The target is a MarR family winged helix-turn-helix transcriptional regulator from Williamsia, or possibly one domain of it: MDDDTAIVADLFDHLVRAQILLWNAVDGRLRADHDLPLSWFEPMRVIASRDHARVRDIATTLLVTDGGASKLVDRIAAAGFLHRHRHPDDGRAAWLELSDSGRQVLAAAEASFHDELSRRLGSTMSADHIRELAGSLAILRTVAASAGSASADR

The starting design is an 86-residue minibinder: MLSFEELKELAEERILEVFKENEELREKFLKKLEEAASDIDAFFDFSEEFISAANKYAKKNVKDPKKLQFILSNLGNHVYQFEAFQ

Computed backbone of the complex, before any changes:
């Protein structure tokens, strides 16, 4: 009776706490090494990963609002790490590109990001255990996303 | 997710904790927080300025700054969540 309820409640509680702890640890490392928030590192990775990235690509990849993504882009641009480009002769949406300094800081931050995660996870979990957990989380992402995709207009 | 009022309270607590031994920086950032209290965009700019300065201060003046870095990242994450879903 309560065992089935306890199992899913325990899973949710662990997931939320683990995310908070890992987020704060990685953010602290990136700020210490590069004066770069993890919340900027993530959009910058999205921009670097594709040609003619748009604010919408950040919003959909990171699961934030278009307005939230736009404000993040404005802050990152003000720091000199990205540029907004317009199509000069038509009304197509603007696109985003990292500046030279943005690409440099992102590359350095990726090393810190991977090192911090490897150190924290690898100290207590085998590579096989990490792989299995990542597979289970990938399934969870698919299940969670199904409810959201049912309403494209929302 | 914290309300804007709760974010301001959290920021104040972090200013007092990180700068507990530096009255000049403590008073500086408490004043900046008060000036940003009614304008959400000003508060976001304030929060990043504060967190950056606080991390640099902790790195230079605290023997083991990791606890302070963690609670500053905690503030930053709450501010990020509030902004990201506006």
């Amino acid at each position: 009776m309560d065992d089935d309820t306890a199992i899913v409640a325990d899973l949710f509680d662990h997931l939320v706490r683990a995310q908070i702890l890992l987020w704060n640890a990685v953010d602290g490392r990136l700020r210490a090494d590069h004066d770069l928030p993890l919340s900027w590192f993530e959009p910058m990775r999205v921009i670097a990963s594709r040609d003619h990235a748009r604010v919408r690509d950040i919003a959909t990849t990171l699961l934030v609002t278009d307005g939230g993504a736009s404000k993040l882009v404005d802050r990152i641009a003000a720091a000199g790490f990205l540029h907004r480009h317009r199509h000069p002769d038509d009304g197509r949406a603007a696109w985003l590109e990292l500046s030279d300094s943005g690409r440099q800081v992102l590359a350095a931050a990726e090393a810190s990001f991977h090192d911090e995660l490897s150190r924290r996870l690898g100290s207590t979990m085998s590579a096989d255990h990490i792989r299995e957990l990542a597979g289970s989380l990938a399934i969870l992402r698919t299940v969670a996303a199904s409810a959201g995709s049912a309403s494209a207009d929302r | 997710m914290l309300s804007f009022e709760e974010l301001k309270e959290l920021a104040e607590e972090r200013i007092l904790e990180v700068f507990k031994e530096n009255e000049e920086l403590r008073e500086k950032f408490l004043k900046k927080l008060e000036e940003a209290a009614s304008d959400i965009d000003a508060f976001f700019d304030f929060s990043e300025e504060f967190i950056s300065a606080a991390n640099k201060y902790a790195k230079k003046n605290v023997k083991d700054p990791k606890k302070l870095q963690f609670i500053l990242s905690n503030l930053g994450n709450h501010v990020y969540q509030f902004e990201a879903f506006q």

The site includes a helical stretch of the target from Leu21 to Ala32, followed by Asp35, Ser39 and Trp40. It also takes in a loop bearing Val64 and Thr65, and a helix bearing Lys71, Leu72 and Arg75. The binder meets it with helices 3 and 4.

All structures and outcomes here are computed predictions, with no experiment behind them. Each variant is compared with the baseline, the best design up to that point. Residues belong to the binder unless identified as the target's.

## Positions 44 and 55

What happens with leucine in place of Phe44 and phenylalanine in place of Asn55?

The variant ranks higher and becomes the baseline. Both positions are on helix 3. Asn55 only grazes target Arg31, whereas the new ring lies against target Gly28 and Arg31, probably using the flat surface a glycine leaves exposed. Leu44 has less contact with target Arg75 than Phe44 does, while Glu83 and Gln86 gain packing on target Leu72 and Lys71, respectively. Neither substitution can be credited alone.

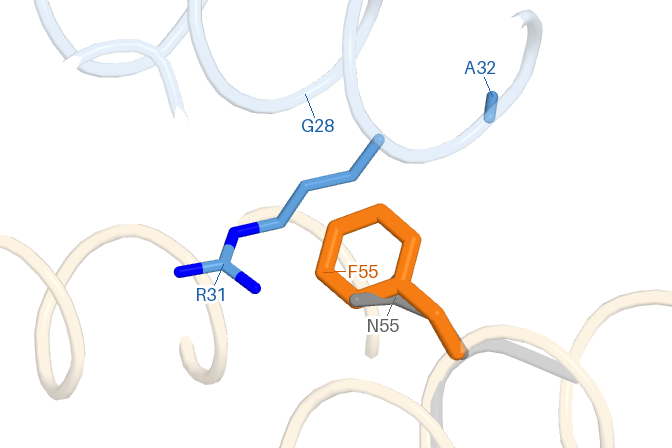
Phenylalanine in place of Asn55 near target Gly28, Arg31 and Ala32, with the old side chain gray, the new one orange and target residues blue. Only one of the repeated predictions is pictured each time, with dashes for its possible hydrogen bonds; the description keeps to bonds found in a majority of the models.

## Positions 80 and 83

How does the design fare with leucine in place of Tyr80 and aspartate in place of Glu83?

It ranks far lower, with no reliable predicted pose. On helix 4, Tyr80 nestles against target Trp23, Ser39 and Leu72, and Glu83 forms a salt bridge with target Arg75. Both replacements are shorter and may fall short of these partners.

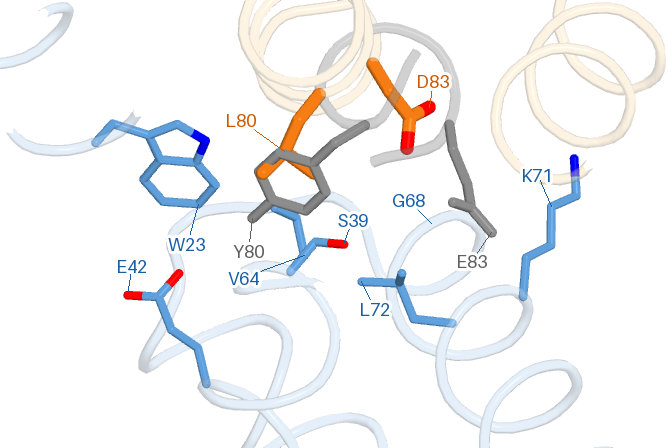
Leucine in place of Tyr80 and aspartate in place of Glu83, with target residues including Trp23, Ser39, Lys71 and Leu72.

## Positions 73 and 80

What about proline in place of Ser73 and phenylalanine in place of Tyr80?

This pair ranks far lower, and its placement on the target is uncertain. Ser73 hydrogen-bonds to target Asp27 and the backbone of target Gly28. Proline lacks the hydroxyl and could distort helix 4. Phenylalanine keeps the ring at 80, but the accompanying proline obscures whether that would suffice.

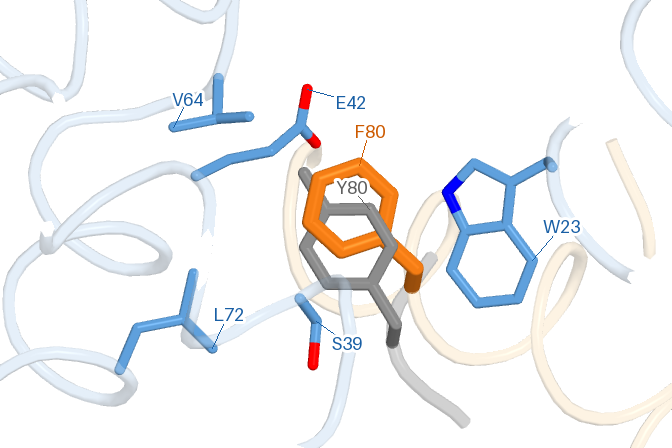
Phenylalanine in place of Tyr80, beside target Trp23, Ser39 and Leu72.

## Positions 70 and 73

What follows from aspartate in place of Phe70 and leucine in place of Ser73?

The design ranks lower. Phe70 rests on target Leu21 and Asn24, but Asp70 finds no lasting partner. Leu73 still touches target Asp27 and Gly28, without serine's hydrogen bonds. Ile51 and Asn77 also lose packing, while Leu44 and Phe55 gain some. The exchange of polar and nonpolar character plausibly suits neither spot.

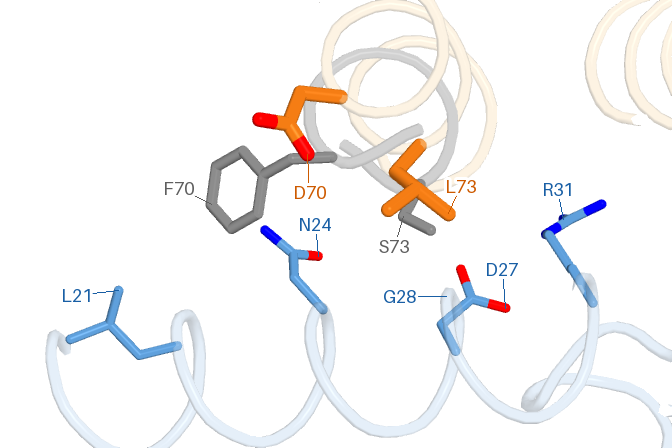
Leucine in place of Ser73 and aspartate in place of Phe70, near target Leu21, Asn24, Asp27 and Gly28.

## Positions 44 and 51

Where do alanine in place of Leu44 and arginine in place of Ile51 leave the design?

It ranks far lower, without a dependable pose. Ile51 leans on target Arg31, so an arginine here may bring like charges together. Leu44 only brushes target Lys71 and Arg75, though shrinking it could also cost helix 3 some support.

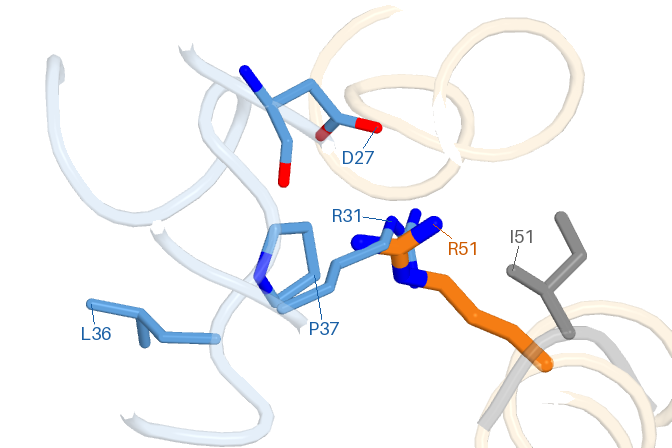
Arginine in place of Ile51, laid onto the earlier design's pose near target Asp27 and Arg31.

## Positions 85 and 86

What is the effect of leucine in place of Phe85 and asparagine in place of Gln86?

The result ranks far lower. At the binder's C-terminus, Phe85 covers target Val64 and Thr65, while Gln86 lies against target Lys71 and hydrogen-bonds through its backbone to target Thr65. The smaller replacements merely skim these residues, suggesting that this end needs more reach. Leu44 gains packing on target Arg75, evidently too little to compensate.

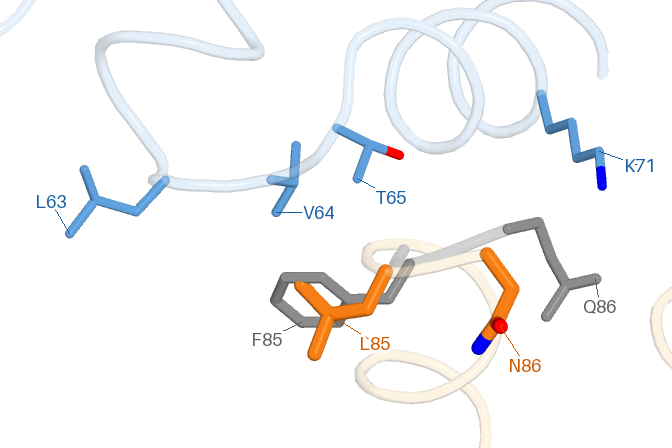
Leucine in place of Phe85 and asparagine in place of Gln86, beside target Leu63, Val64, Thr65 and Lys71.

## Position 13

What does lysine in place of Glu13 do?

It ranks higher and is carried into the baseline. Neither residue at this helix 1 position makes sustained contact with the target. Elsewhere, Lys59 gains a hydrogen bond to the backbone of target Ala32. The effect may be indirect, and the contacts do not show how it arises.

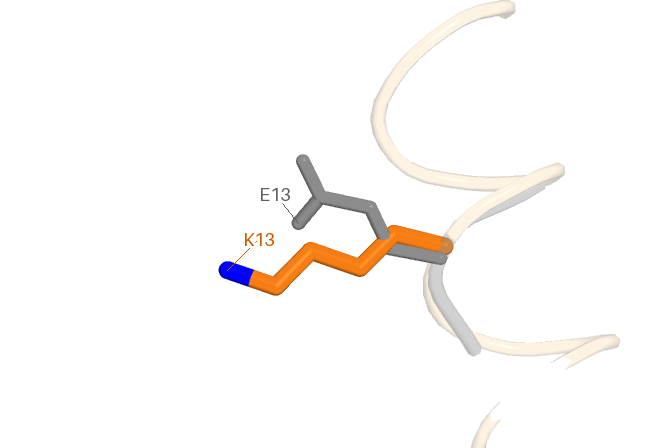
Lysine in place of Glu13, with no target residue close enough to draw.

## Position 41

How does glutamine in place of Asp41 compare?

This variant ranks lower. Asp41, on helix 3, forms a salt bridge with target Lys71, which the neutral glutamine hardly reaches. Gln86 also loses its packing on that lysine. The missing negative charge is the likely cause.

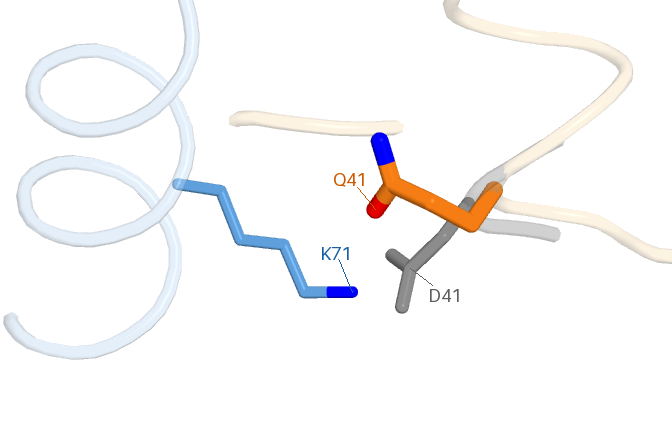
Glutamine in place of Asp41, next to target Lys71.

## Positions 44 and 76

What comes of phenylalanine in place of Leu44 and asparagine in place of Gly76?

The pair ranks far lower, and no trustworthy pose emerges. In the current baseline, Leu44 lies against target Arg75 and hydrogen-bonds to it through the backbone, while Gly76 on helix 4 just touches target Arg31. The starting design accommodates Phe44, so suspicion falls on crowding by Asn76, although that substitution is not tested alone.

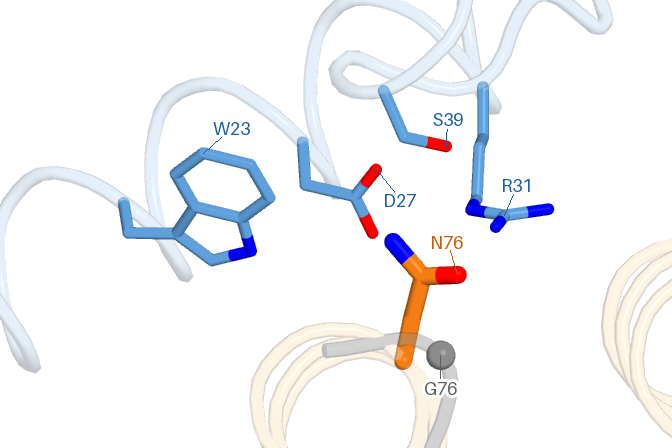
Asparagine in place of Gly76, among target Trp23, Asp27, Arg31 and Ser39.

## Positions 48 and 83

What happens with arginine in place of Glu48 and tyrosine in place of Glu83?

The design ranks far lower and cannot be placed with confidence. Both glutamates form salt bridges with target Arg75, and Glu48 also rests on target Trp40. The variant removes both acids and adds a positive charge that could repel the target's arginine. Tyrosine's own effect cannot be separated out.

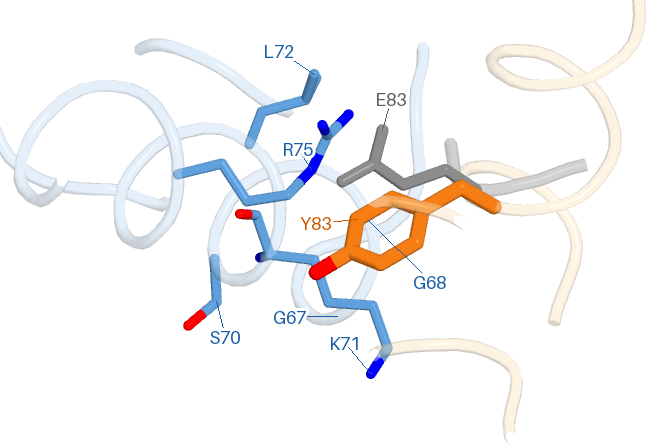
Tyrosine in place of Glu83, laid onto the earlier design's pose near target Lys71, Leu72 and Arg75.

## Positions 41 and 74

How about glutamine in place of Asp41 together with proline in place of Asn74?

Together they rank far lower. The salt bridge to target Lys71 again disappears. Pro74 sits more closely against target Asn24 than Asn74 does, and Gln69 gains contact with target Gly28, but Phe70 loses its packing on target Asn24. Since Gln41 alone costs less, proline probably adds to the damage by disturbing helix 4.

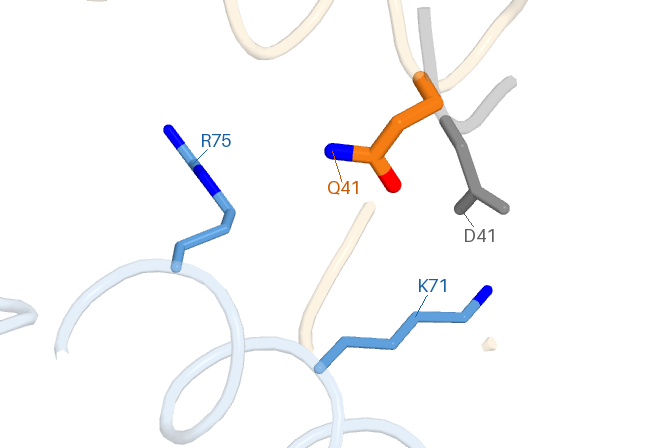
Glutamine in place of Asp41, with target Lys71 and Arg75.

## Positions 76 and 83

What is the result of glutamine in place of both Gly76 and Glu83?

This variant ranks far lower, with its pose unresolved. Gln83 keeps glutamate's length but cannot form its salt bridge to target Arg75. Gln76 adds bulk near target Arg31. Both variants that enlarge Gly76 lose a reliable pose, which suggests limited room, though each carries a second substitution.

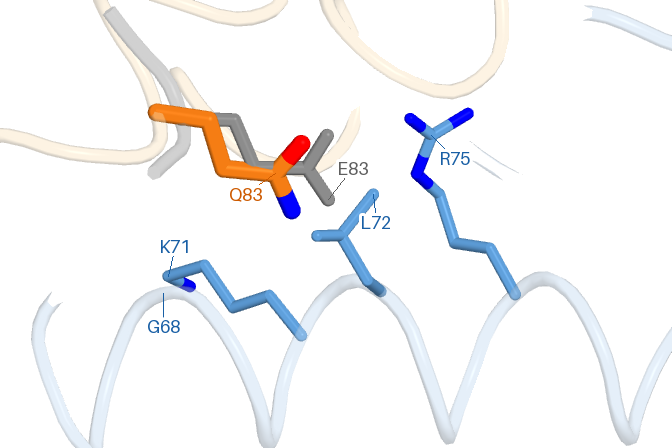
Glutamine in place of Glu83, laid onto the earlier design's pose near target Lys71, Leu72 and Arg75.

## Position 41 again

Where does asparagine in place of Asp41 rank?

It ranks lower. Asparagine is about the size of aspartate and still hydrogen-bonds to target Lys71, but the salt bridge is gone. Taken with the glutamine result, this points to the charge itself as what matters.

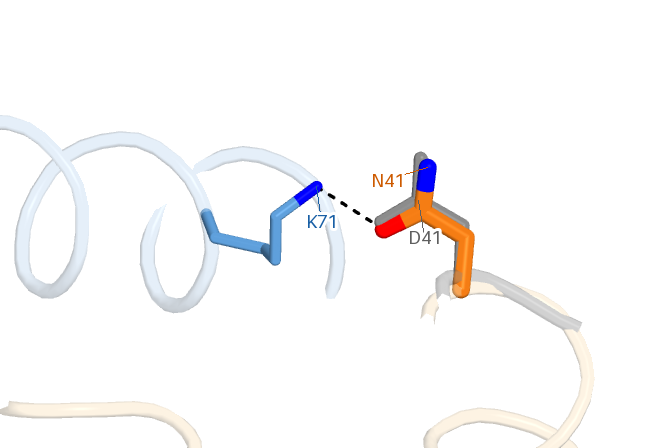
Asparagine in place of Asp41, next to target Lys71.

## Position 85

What changes with lysine in place of Phe85?

The design ranks far lower. The ring's packing on target Val64 gives way to a glancing contact with target Thr65. Glu83 and Gln86 also stop packing on target Lys71, and Leu44 loses its backbone hydrogen bond to target Arg75. A flexible, charged side chain seems a poor cover for the valine, and the neighboring interface appears to loosen.

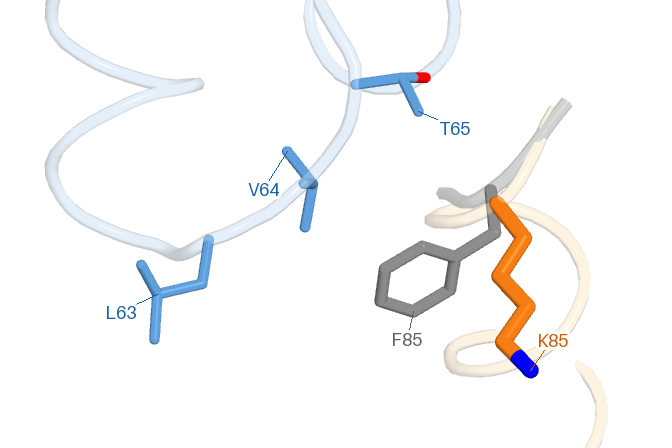
Lysine in place of Phe85, beside target Leu63, Val64 and Thr65.

## Positions 84 and 86

How do glycine in place of Ala84 and asparagine in place of Gln86 fare?

They rank far lower, leaving no convincing pose. Ala84 sits against target Val64 and uses its backbone to hydrogen-bond with target Thr65. Glycine removes the methyl group and may let the end of helix 4 fray. Asn86 may also be too short to match Gln86's packing on target Lys71.

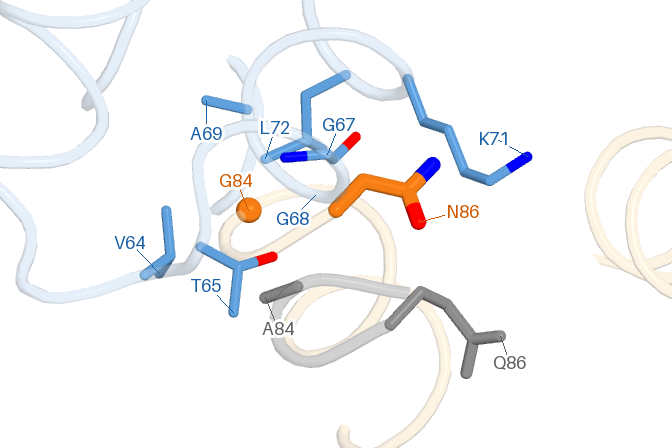
Glycine in place of Ala84 and asparagine in place of Gln86, laid onto the earlier design's pose near target Val64, Thr65 and Lys71.

## Positions 45 and 55

What about serine in place of Asp45 and tyrosine in place of Phe55?

The combination ranks far lower, and the predicted pose is unreliable. Asp45 has only slight contact with target Arg75 in this baseline, but its charge may still help. Tyrosine adds a hydroxyl that might not fit where Phe55 meets target Gly28 and Arg31. Either substitution could be responsible.

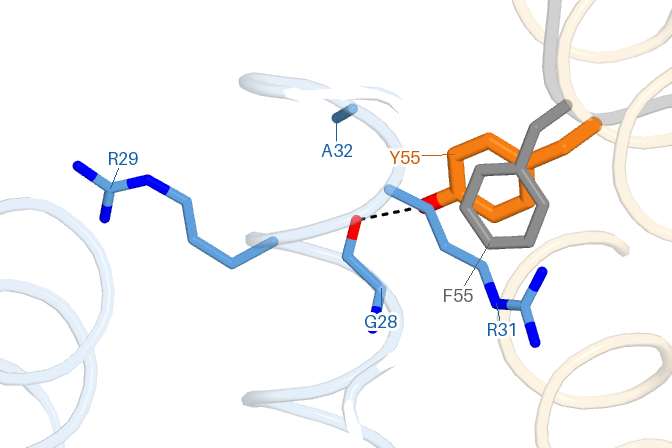
Tyrosine in place of Phe55, near target Gly28, Arg31 and Ala32.

## Position 12

What does lysine in place of Glu12 bring?

The ranking is essentially unchanged, and the baseline keeps Glu12. Neither side chain on helix 1 engages the target steadily. The same charge reversal helps at position 13, so that gain is unlikely to reflect overall charge alone.

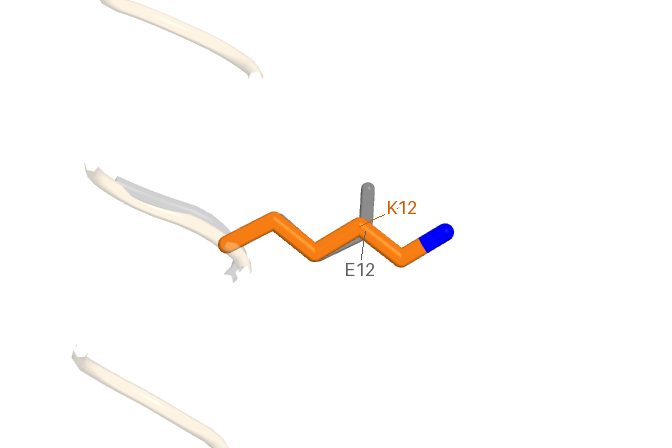
Lysine in place of Glu12, with no target residue close enough to draw.

## Positions 74 and 83

What follows from aspartate in place of Asn74 and phenylalanine in place of Glu83?

The variant ranks higher, and both substitutions are kept. Asp74, like Asn74, only grazes target Asn24. Phe83 gives up the salt bridge to target Arg75 but stays against target Lys71 and Leu72, whose hydrocarbon portions plausibly suit a ring. Leu44 gains packing on target Lys71 and Phe55 on target Ala32, while Lys59 loses its hydrogen bond and Gln86 its packing.

The credit cannot be divided, but the salt bridge from position 83 is dispensable here. The earlier drops involving that position may therefore owe much to the accompanying substitutions.

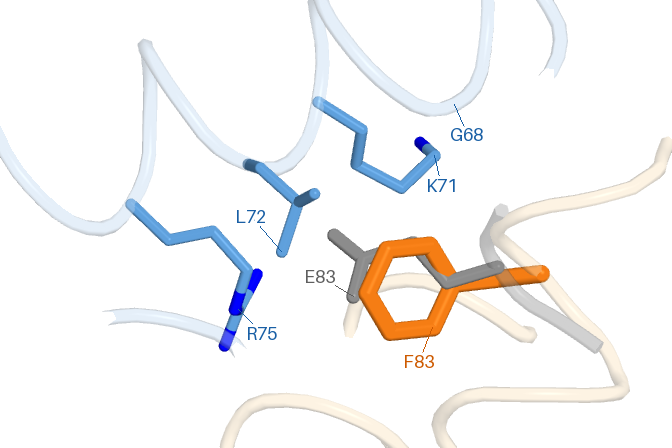
Phenylalanine in place of Glu83, beside target Gly68, Lys71, Leu72 and Arg75.

## The resulting design

This variant is the best overall. It carries Lys13, Leu44, Phe55, Asp74 and Phe83, ranks far higher than the start and has a confidently predicted interface.

Its sequence is: MLSFEELKELAEKRILEVFKENEELREKFLKKLEEAASDIDAFLDFSEEFISAAFKYAKKNVKDPKKLQFILSDLGNHVYQFFAFQ

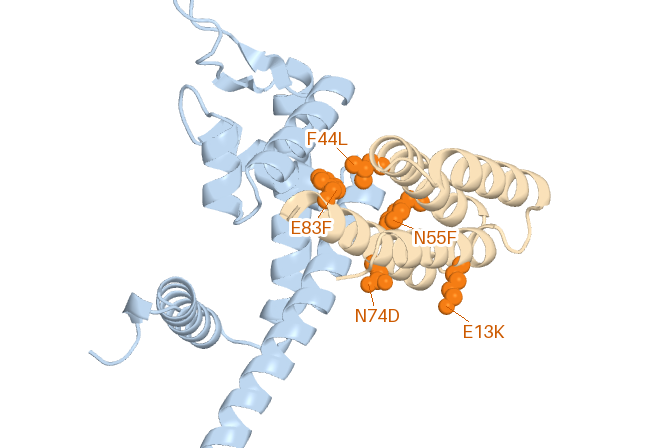
The whole final complex, with the target pale blue, the binder pale orange and side chains that differ from the start as orange spheres.

## What the target wants

On helix 3, the predictions favor acids facing the target's positive charges: Asp41 at target Lys71, and Asp45 and Glu48 at target Arg75. Nonpolar Leu44 lies against both of those residues, while Ile51 and Phe55 cover the surface around target Arg31. Ser52 and Lys56, never varied, pair with target Asp35.

On helix 4, they favor aromatic rings: Phe70 at target Leu21, Tyr80 at target Trp23 and Leu72, Phe83 at target Lys71 and Leu72, and Phe85 at target Val64. Ser73 and Asn77 supply hydrogen bonds to target Asp27 and Trp23, respectively, and the backbones of Ala84 and Gln86 engage target Thr65.

The clearest things to avoid, each tested alone, are a neutral amide at 41 and lysine at 85. Paired substitutions argue more tentatively against proline in helix 4, added bulk at 76, arginine at 48 or 51, and smaller residues at 84 to 86.